# Substitutions in a nanobody against an ASCH domain-containing protein

The target was an ASCH domain-containing protein from Weeksellaceae.

Target sequence: MKKQLYLVLQKQWFNEILAGTKTEEYRNFTDHFINRLCILDEKEEIIGFKDYETVKFQMGYNKDAPQMIVECKKIYIAQDDGVEEKDLKPEHFFFVIVLGKILERKNC

Starting nanobody, numbered sequentially along the chain: EVQLVESGGGLVQPGGSLRLSCAASGFSIMLYIMSWVRQAPGKGLEWIGRIYVLGGTDYNPSLESLVTISRDNSKNTLYLQMNSLRAEDTATYYCARKDLNSPNDGYYGFDYWGQGTTVTVSS

Modelled complex:
Amino acid sequence: MKKQLYLVLQKQWFNEILAGTKTEEYRNFTDHFINRLCILDEKEEIIGFKDYETVKFQMGYNKDAPQMIVECKKIYIAQDDGVEEKDLKPEHFFFVIVLGKILERKNC
Amino acid sequence: EVQLVESGGGLVQPGGSLRLSCAASGFSIMLYIMSWVRQAPGKGLEWIGRIYVLGGTDYNPSLESLVTISRDNSKNTLYLQMNSLRAEDTATYYCARKDLNSPNDGYYGFDYWGQGTTVTVSS
């Protein structure tokens, strides 16, 4: 089983992770990312998070785009701090991918 | 701070119904698997059922016809509806949150528990 998550980032966020000033990456709580980040049972219920060891980040889609491989420490679901619990909607939830050391770099 | 506070317990006659509440704070219940568990006097823990992040439920087969788990996300509150109560349903009832980073469904997979609410079924 490959234990590597692949994500494409805009330049700003890629560079902040590379510089060590950004230690978490975020994704919207959508069916796409539920399927990529969660373990689902036979009824398609979330029963846990996939055990990714690393994240491979790529800056954009250009040929020879900068890449890095970073430790994945854990994944969890969080909510927008600026919304009261009574007003929460699915659009206010997101996945948090907690990052560790940069393990490899390419073209950066 | 994560907290779970059960309420709604009390004395009920055999054949009666009761709805227990579990008020959650410090996290959103819709983002976690939530369970109800009970402990009769002098007995071990008995898992009642759970509600998943996406809203599905499953139950202990021996209790399935007697209980319903639901939630009100706007009140951040989990519910246990119990019907046709019997003397053997006398217990302390707990709500518990599943640690989503644990692969186990046993009691070692719950990271936060409430203090419980006591239901006594007696005539």

All structures and outcomes were computed, with each verdict resting on a predicted interface score and not on an experiment.

## Trial 1: S28F

The CDR1 substitution S28F was inferior by the score to the starting design, which remained the reference. Ser28 had only grazed the target's Gln79 and Leu88, and the variant could not be placed with confidence. This edge of the interface may lack room for an aromatic ring.

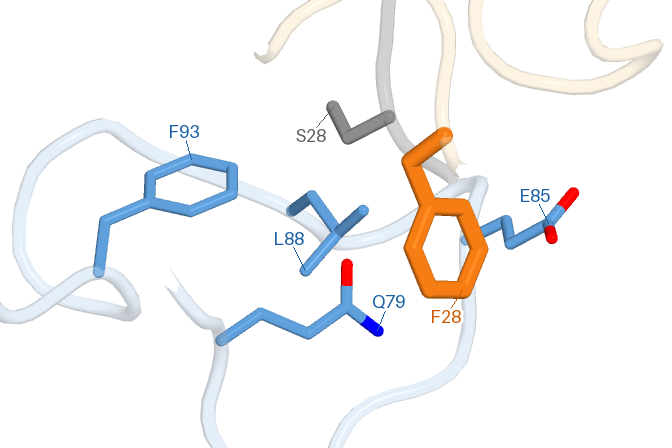
S28F beside target Gln79, Glu85, Leu88 and Phe93, with the old side chain gray, the new one orange and target residues blue. Here and below, any dashes link polar atoms that lie close in one sampled model; the text goes by what most predictions agree on, which may be fewer bonds.

## Trial 2: L100M

With L100M in CDR3, the modelled interface improved, and the variant became the reference. Leu100 had rested against the target's Phe49; Met100 kept that contact and added a hydrogen bond between the two residues' backbones. The flexible, unbranched methionine probably let the loop settle closer to the target strand.

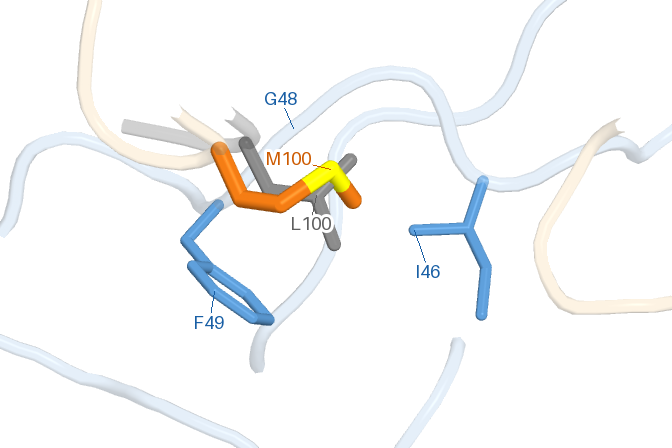
L100M with target Ile46, Gly48 and Phe49.

## Trial 3: I33W

I33W in CDR1 was predicted to be severely damaging. Ile33 had made a hydrophobic contact with the target's Ile47, whereas tryptophan yielded no reliable model of the complex. The indole was presumably too large for the space available.

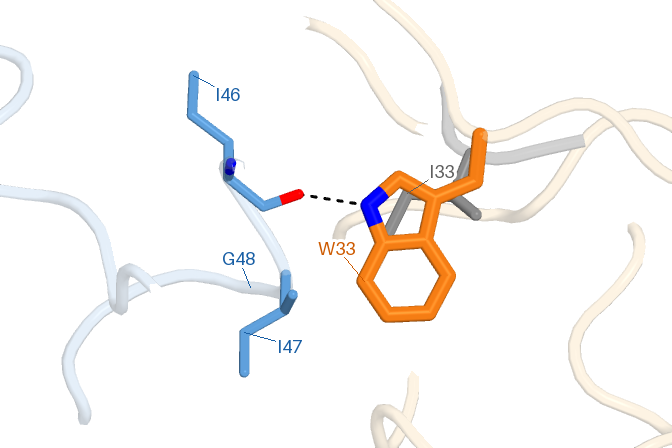
I33W near target Ile46, Ile47 and Gly48.

## Trial 4: L31F

L31F in CDR1 was predicted to be tolerated, with no clear gain, and was not retained. Leu31 had lain against the target's Ile77, Ala78 and Phe93, of which phenylalanine kept Ile77 and Phe93. Elsewhere, binder Val53 reached target Ile46, while binder Met30 and Leu54 parted from target Leu88 and Phe29, respectively. The patch appeared to accept another hydrophobic side chain, with gains and losses roughly cancelling.

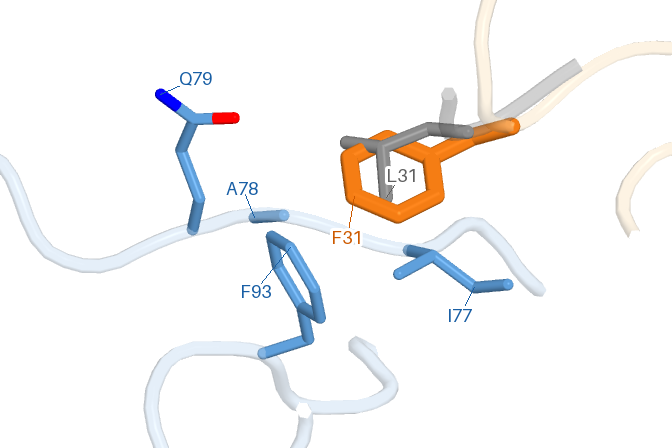
L31F with target Ile77, Ala78, Gln79 and Phe93.

## Trial 5: G56D

The calculation strongly disfavored G56D in CDR2. The backbone of Gly56 had formed a hydrogen bond to the target's Glu45, and no dependable arrangement emerged with aspartate. Repulsion between the carboxylates may have contributed, as may the addition of a side chain where glycine had none.

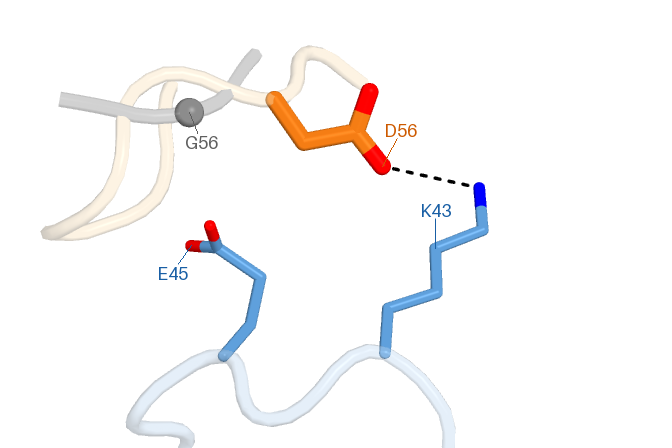
G56D near target Lys43 and Glu45.

## Trial 6: Y52F

Y52F in CDR2 made the modelled interaction much stronger and joined L100M in the reference. Tyr52 had touched the target's Glu45 and Ile47, while Phe52 touched only Glu45 in this model, so the contacts did not explain the gain. One possibility is that the tyrosine hydroxyl had been shielded from water without a good hydrogen-bonding partner.

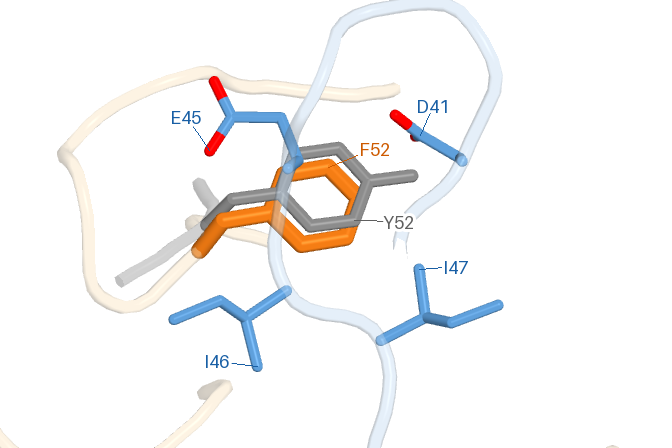
Y52F with target Asp41, Glu45, Ile46 and Ile47.

## Trial 7: K98Q

K98Q in CDR3 was far inferior by the score. Lysine and glutamine each made only marginal contact with the target's Ile47, which left the loss unexplained. Lys98 may have supported the loop's shape or supplied a useful positive charge toward a site bearing several acidic residues.

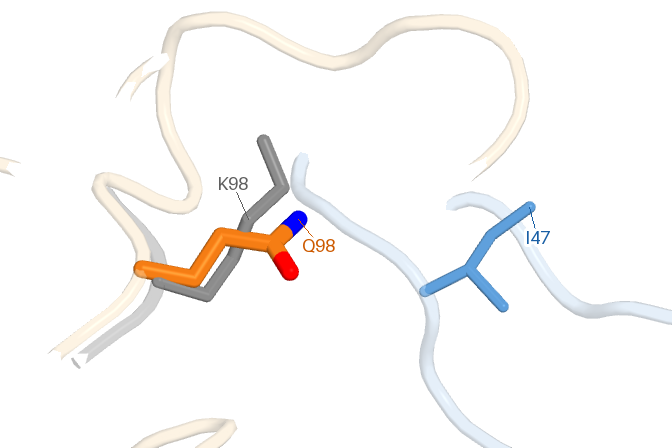
K98Q beside target Ile47.

## Trial 8: M30R

M30R in CDR1 was predicted to be advantageous and was carried forward with L100M and Y52F. Met30 had leaned on the target's Leu88 and Phe93. Arginine kept Phe93 and exchanged the Leu88 contact for a salt bridge to Glu85, in a target helix, while the binder's framework residue Ser74 shifted from target Lys86 to Glu85. Arginine plausibly suited this site because its long stem could cover an aromatic ring while its charged tip reached a carboxylate.

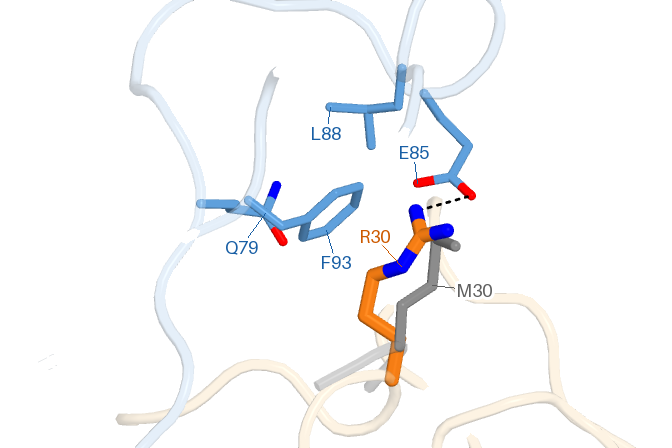
M30R with target Gln79, Glu85, Leu88 and Phe93.

## Trial 9: L31D

With L31D, the modelled interface deteriorated sharply. Leucine had covered the target's Ile77, Ala78 and Phe93, but the aspartate variant had no trustworthy placement. Burying a carboxylate against this nonpolar patch would probably cost hydration and return little.

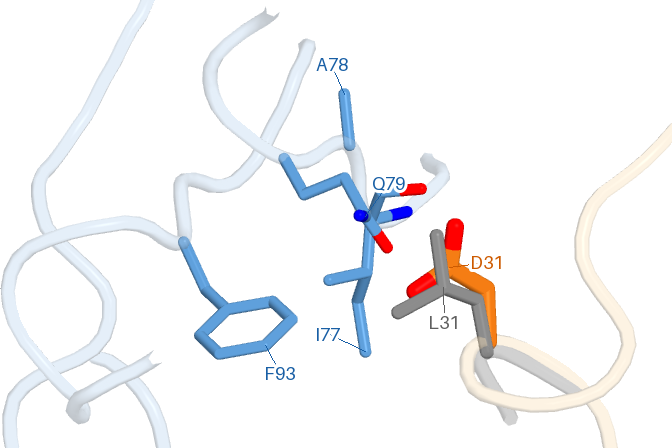
L31D laid onto the earlier design's pose, with target Ile77, Ala78, Gln79 and Phe93.

## Trial 10: I33L

I33L was about equivalent by the score, and the reference kept Ile33. Both isomers sat against the target's Ile47. Taken with the tryptophan result, this suggested that moderate size mattered more here than the position of the branch.

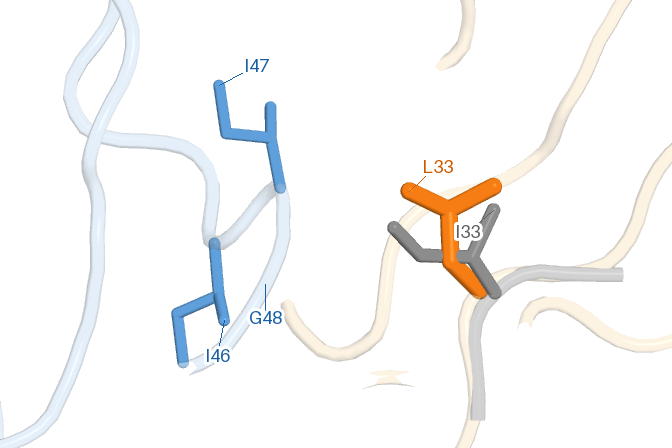
I33L near target Ile46, Ile47 and Gly48.

## Trial 11: N101I

N101I in CDR3 was heavily disfavored by the calculation. Asn101 had lain against the target's Lys74 and formed a hydrogen bond to the backbone of Ile75; with isoleucine, the geometry of the complex was uncertain. A hydrocarbon side chain cannot make that bond, which likely accounted for part of the loss.

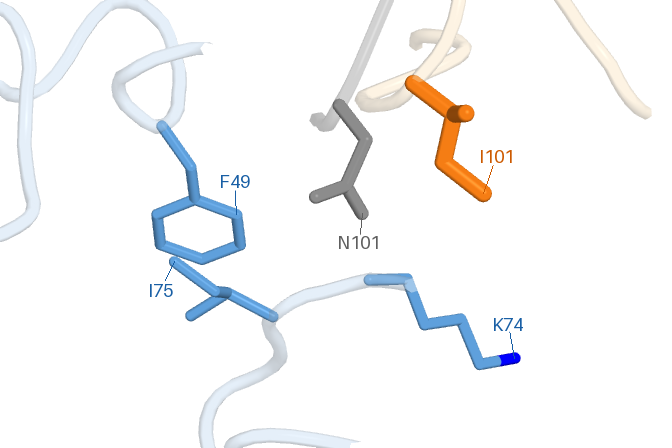
N101I laid onto the earlier design's pose, with target Phe49, Lys74 and Ile75.

## Trial 12: N101S

N101S left the modelled interaction much weaker. Serine lost asparagine's contact with target Lys74 and its hydrogen bond to Ile75, merely brushing Phe49 and Ile75, and binder Leu54 drew away from target Phe29. Polarity alone therefore seemed insufficient, perhaps because serine was too short to bond to the target backbone.

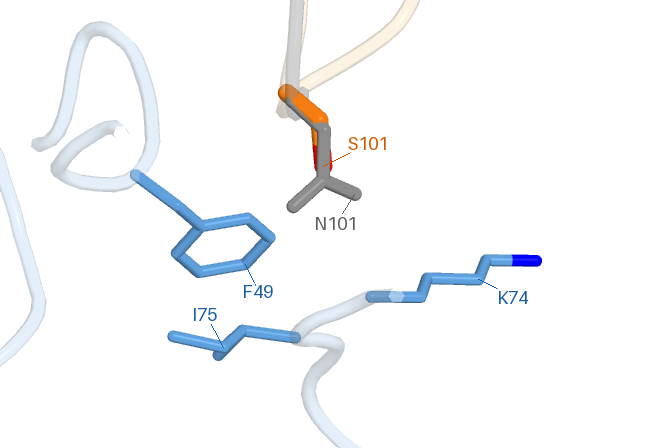
N101S with target Phe49, Lys74 and Ile75.

## Trial 13: F52H

F52H was predicted to be highly damaging. In the model of the current reference, Phe52 met both Glu45 and Ile47 of the target. Histidine retained only Glu45, and binder Leu54 lost target Phe29. Since phenylalanine had also outranked tyrosine, the position appeared to prefer a ring without polar atoms.

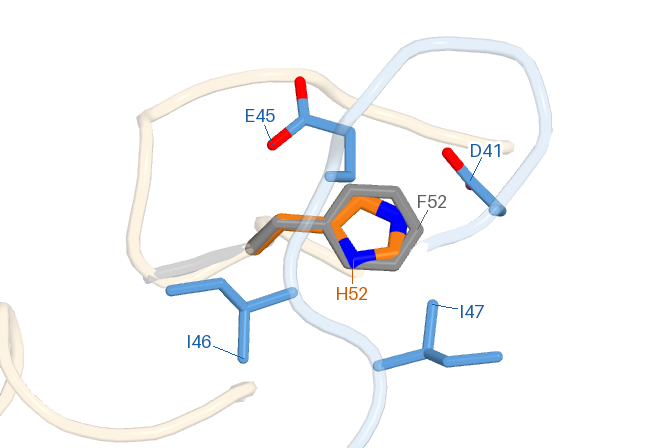
F52H with target Asp41, Glu45, Ile46 and Ile47.

## Trial 14: G56V

The modelled interface deteriorated greatly with G56V. Valine touched the target's Glu45 but lacked glycine's backbone hydrogen bond to it, and binder Leu54 lost both Phe29 and Ile46 of the target. New contact between binder Asn73 and target Glu85, including a hydrogen bond, did not compensate. Because neutral valine and charged aspartate both fared badly, the loop probably depended on glycine's small size or backbone freedom.

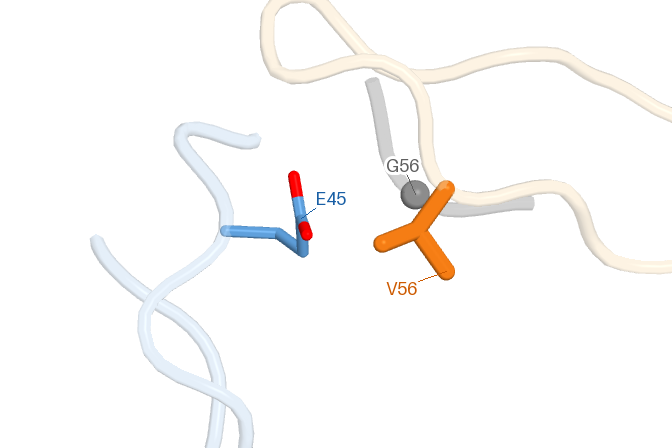
G56V beside target Glu45.

## Trial 15: R30H

R30H was inferior to the reference by the score. Histidine stayed against the target's Phe93 and formed a hydrogen bond to Gln79, but target Glu85 lost both the salt bridge and its contact with binder Ser74. A hydrogen bond from a shorter, mostly neutral side chain was apparently an incomplete replacement for the ion pair.

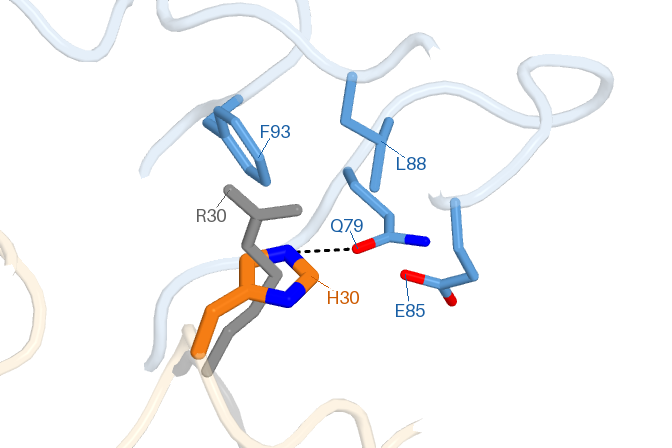
R30H with target Gln79, Glu85, Leu88 and Phe93.

## Trial 16: L31K

L31K was strongly disfavored by the calculation. Lysine preserved leucine's contacts with the target's Ile77, Ala78 and Phe93 and also touched and hydrogen-bonded to Gln79, so the contacts alone did not account for the result. As with aspartate, the likely cost was a charge placed against a hydrophobic surface.

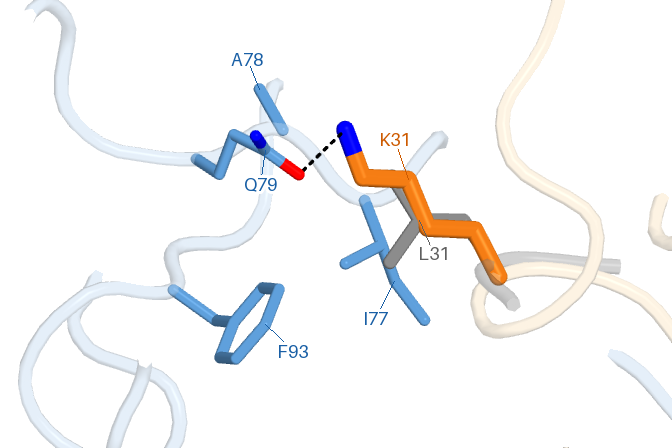
L31K with target Ile77, Ala78, Gln79 and Phe93.

## Trial 17: R30L

The modelled interaction became weaker with R30L. Leucine rested on the target's Leu88 and Phe93, as methionine had, but gave up the salt bridge to Glu85, and binder Ser74 also lost that glutamate. Arginine's advantage over methionine, histidine and leucine was consistent with a contribution from charge pairing.

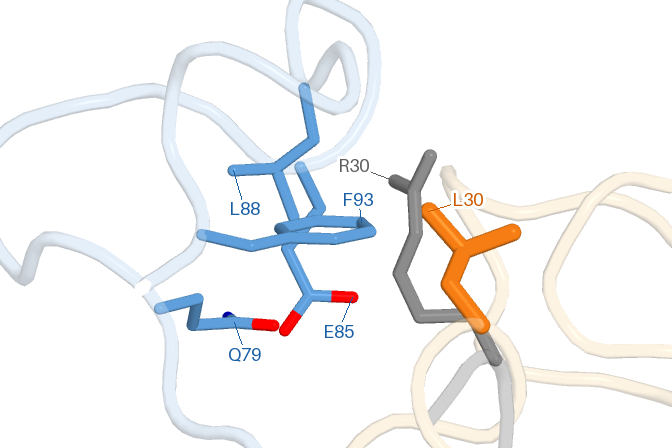
R30L with target Gln79, Glu85, Leu88 and Phe93.

## The design carrying M30R, Y52F and L100M

The best design overall was the reference established in trial 8, which combined M30R, Y52F and L100M. It was far superior to the starting nanobody by the score, and its interface was predicted with confidence.

Final sequence: EVQLVESGGGLVQPGGSLRLSCAASGFSIRLYIMSWVRQAPGKGLEWIGRIFVLGGTDYNPSLESLVTISRDNSKNTLYLQMNSLRAEDTATYYCARKDMNSPNDGYYGFDYWGQGTTVTVSS

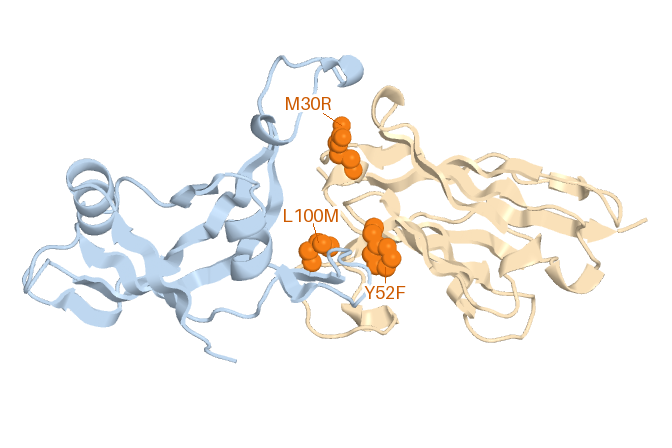
The whole final complex, with the target pale blue, the binder pale orange and the side chains that differ from the start as orange spheres.

Against this target, the predictions favored hydrophobic contacts flanked by precisely placed polar ones. Binder position 31 was best served by leucine or phenylalanine against target Ile77 and Phe93, position 33 by isoleucine or leucine against Ile47, and position 52 by phenylalanine beside Glu45 and Ile47. Binder Leu54 covered target Phe29 and Ile46, although it was never varied.

The favored polar links ran from binder Arg30 to target Glu85, from the Gly56 backbone to target Glu45, and from Asn101 to the backbone of target Ile75. Binder Met100 engaged target Phe49 through both packing and a backbone hydrogen bond, and lysine was preferred to glutamine at binder position 98 despite little direct contact.

The calculations argued against giving the binder bulky aromatics at positions 28 and 33, either charge at 31, polar rings at 52 or a side chain at 56, and against replacements at 30 and 101 that gave up the salt bridge or the hydrogen bond to the target backbone.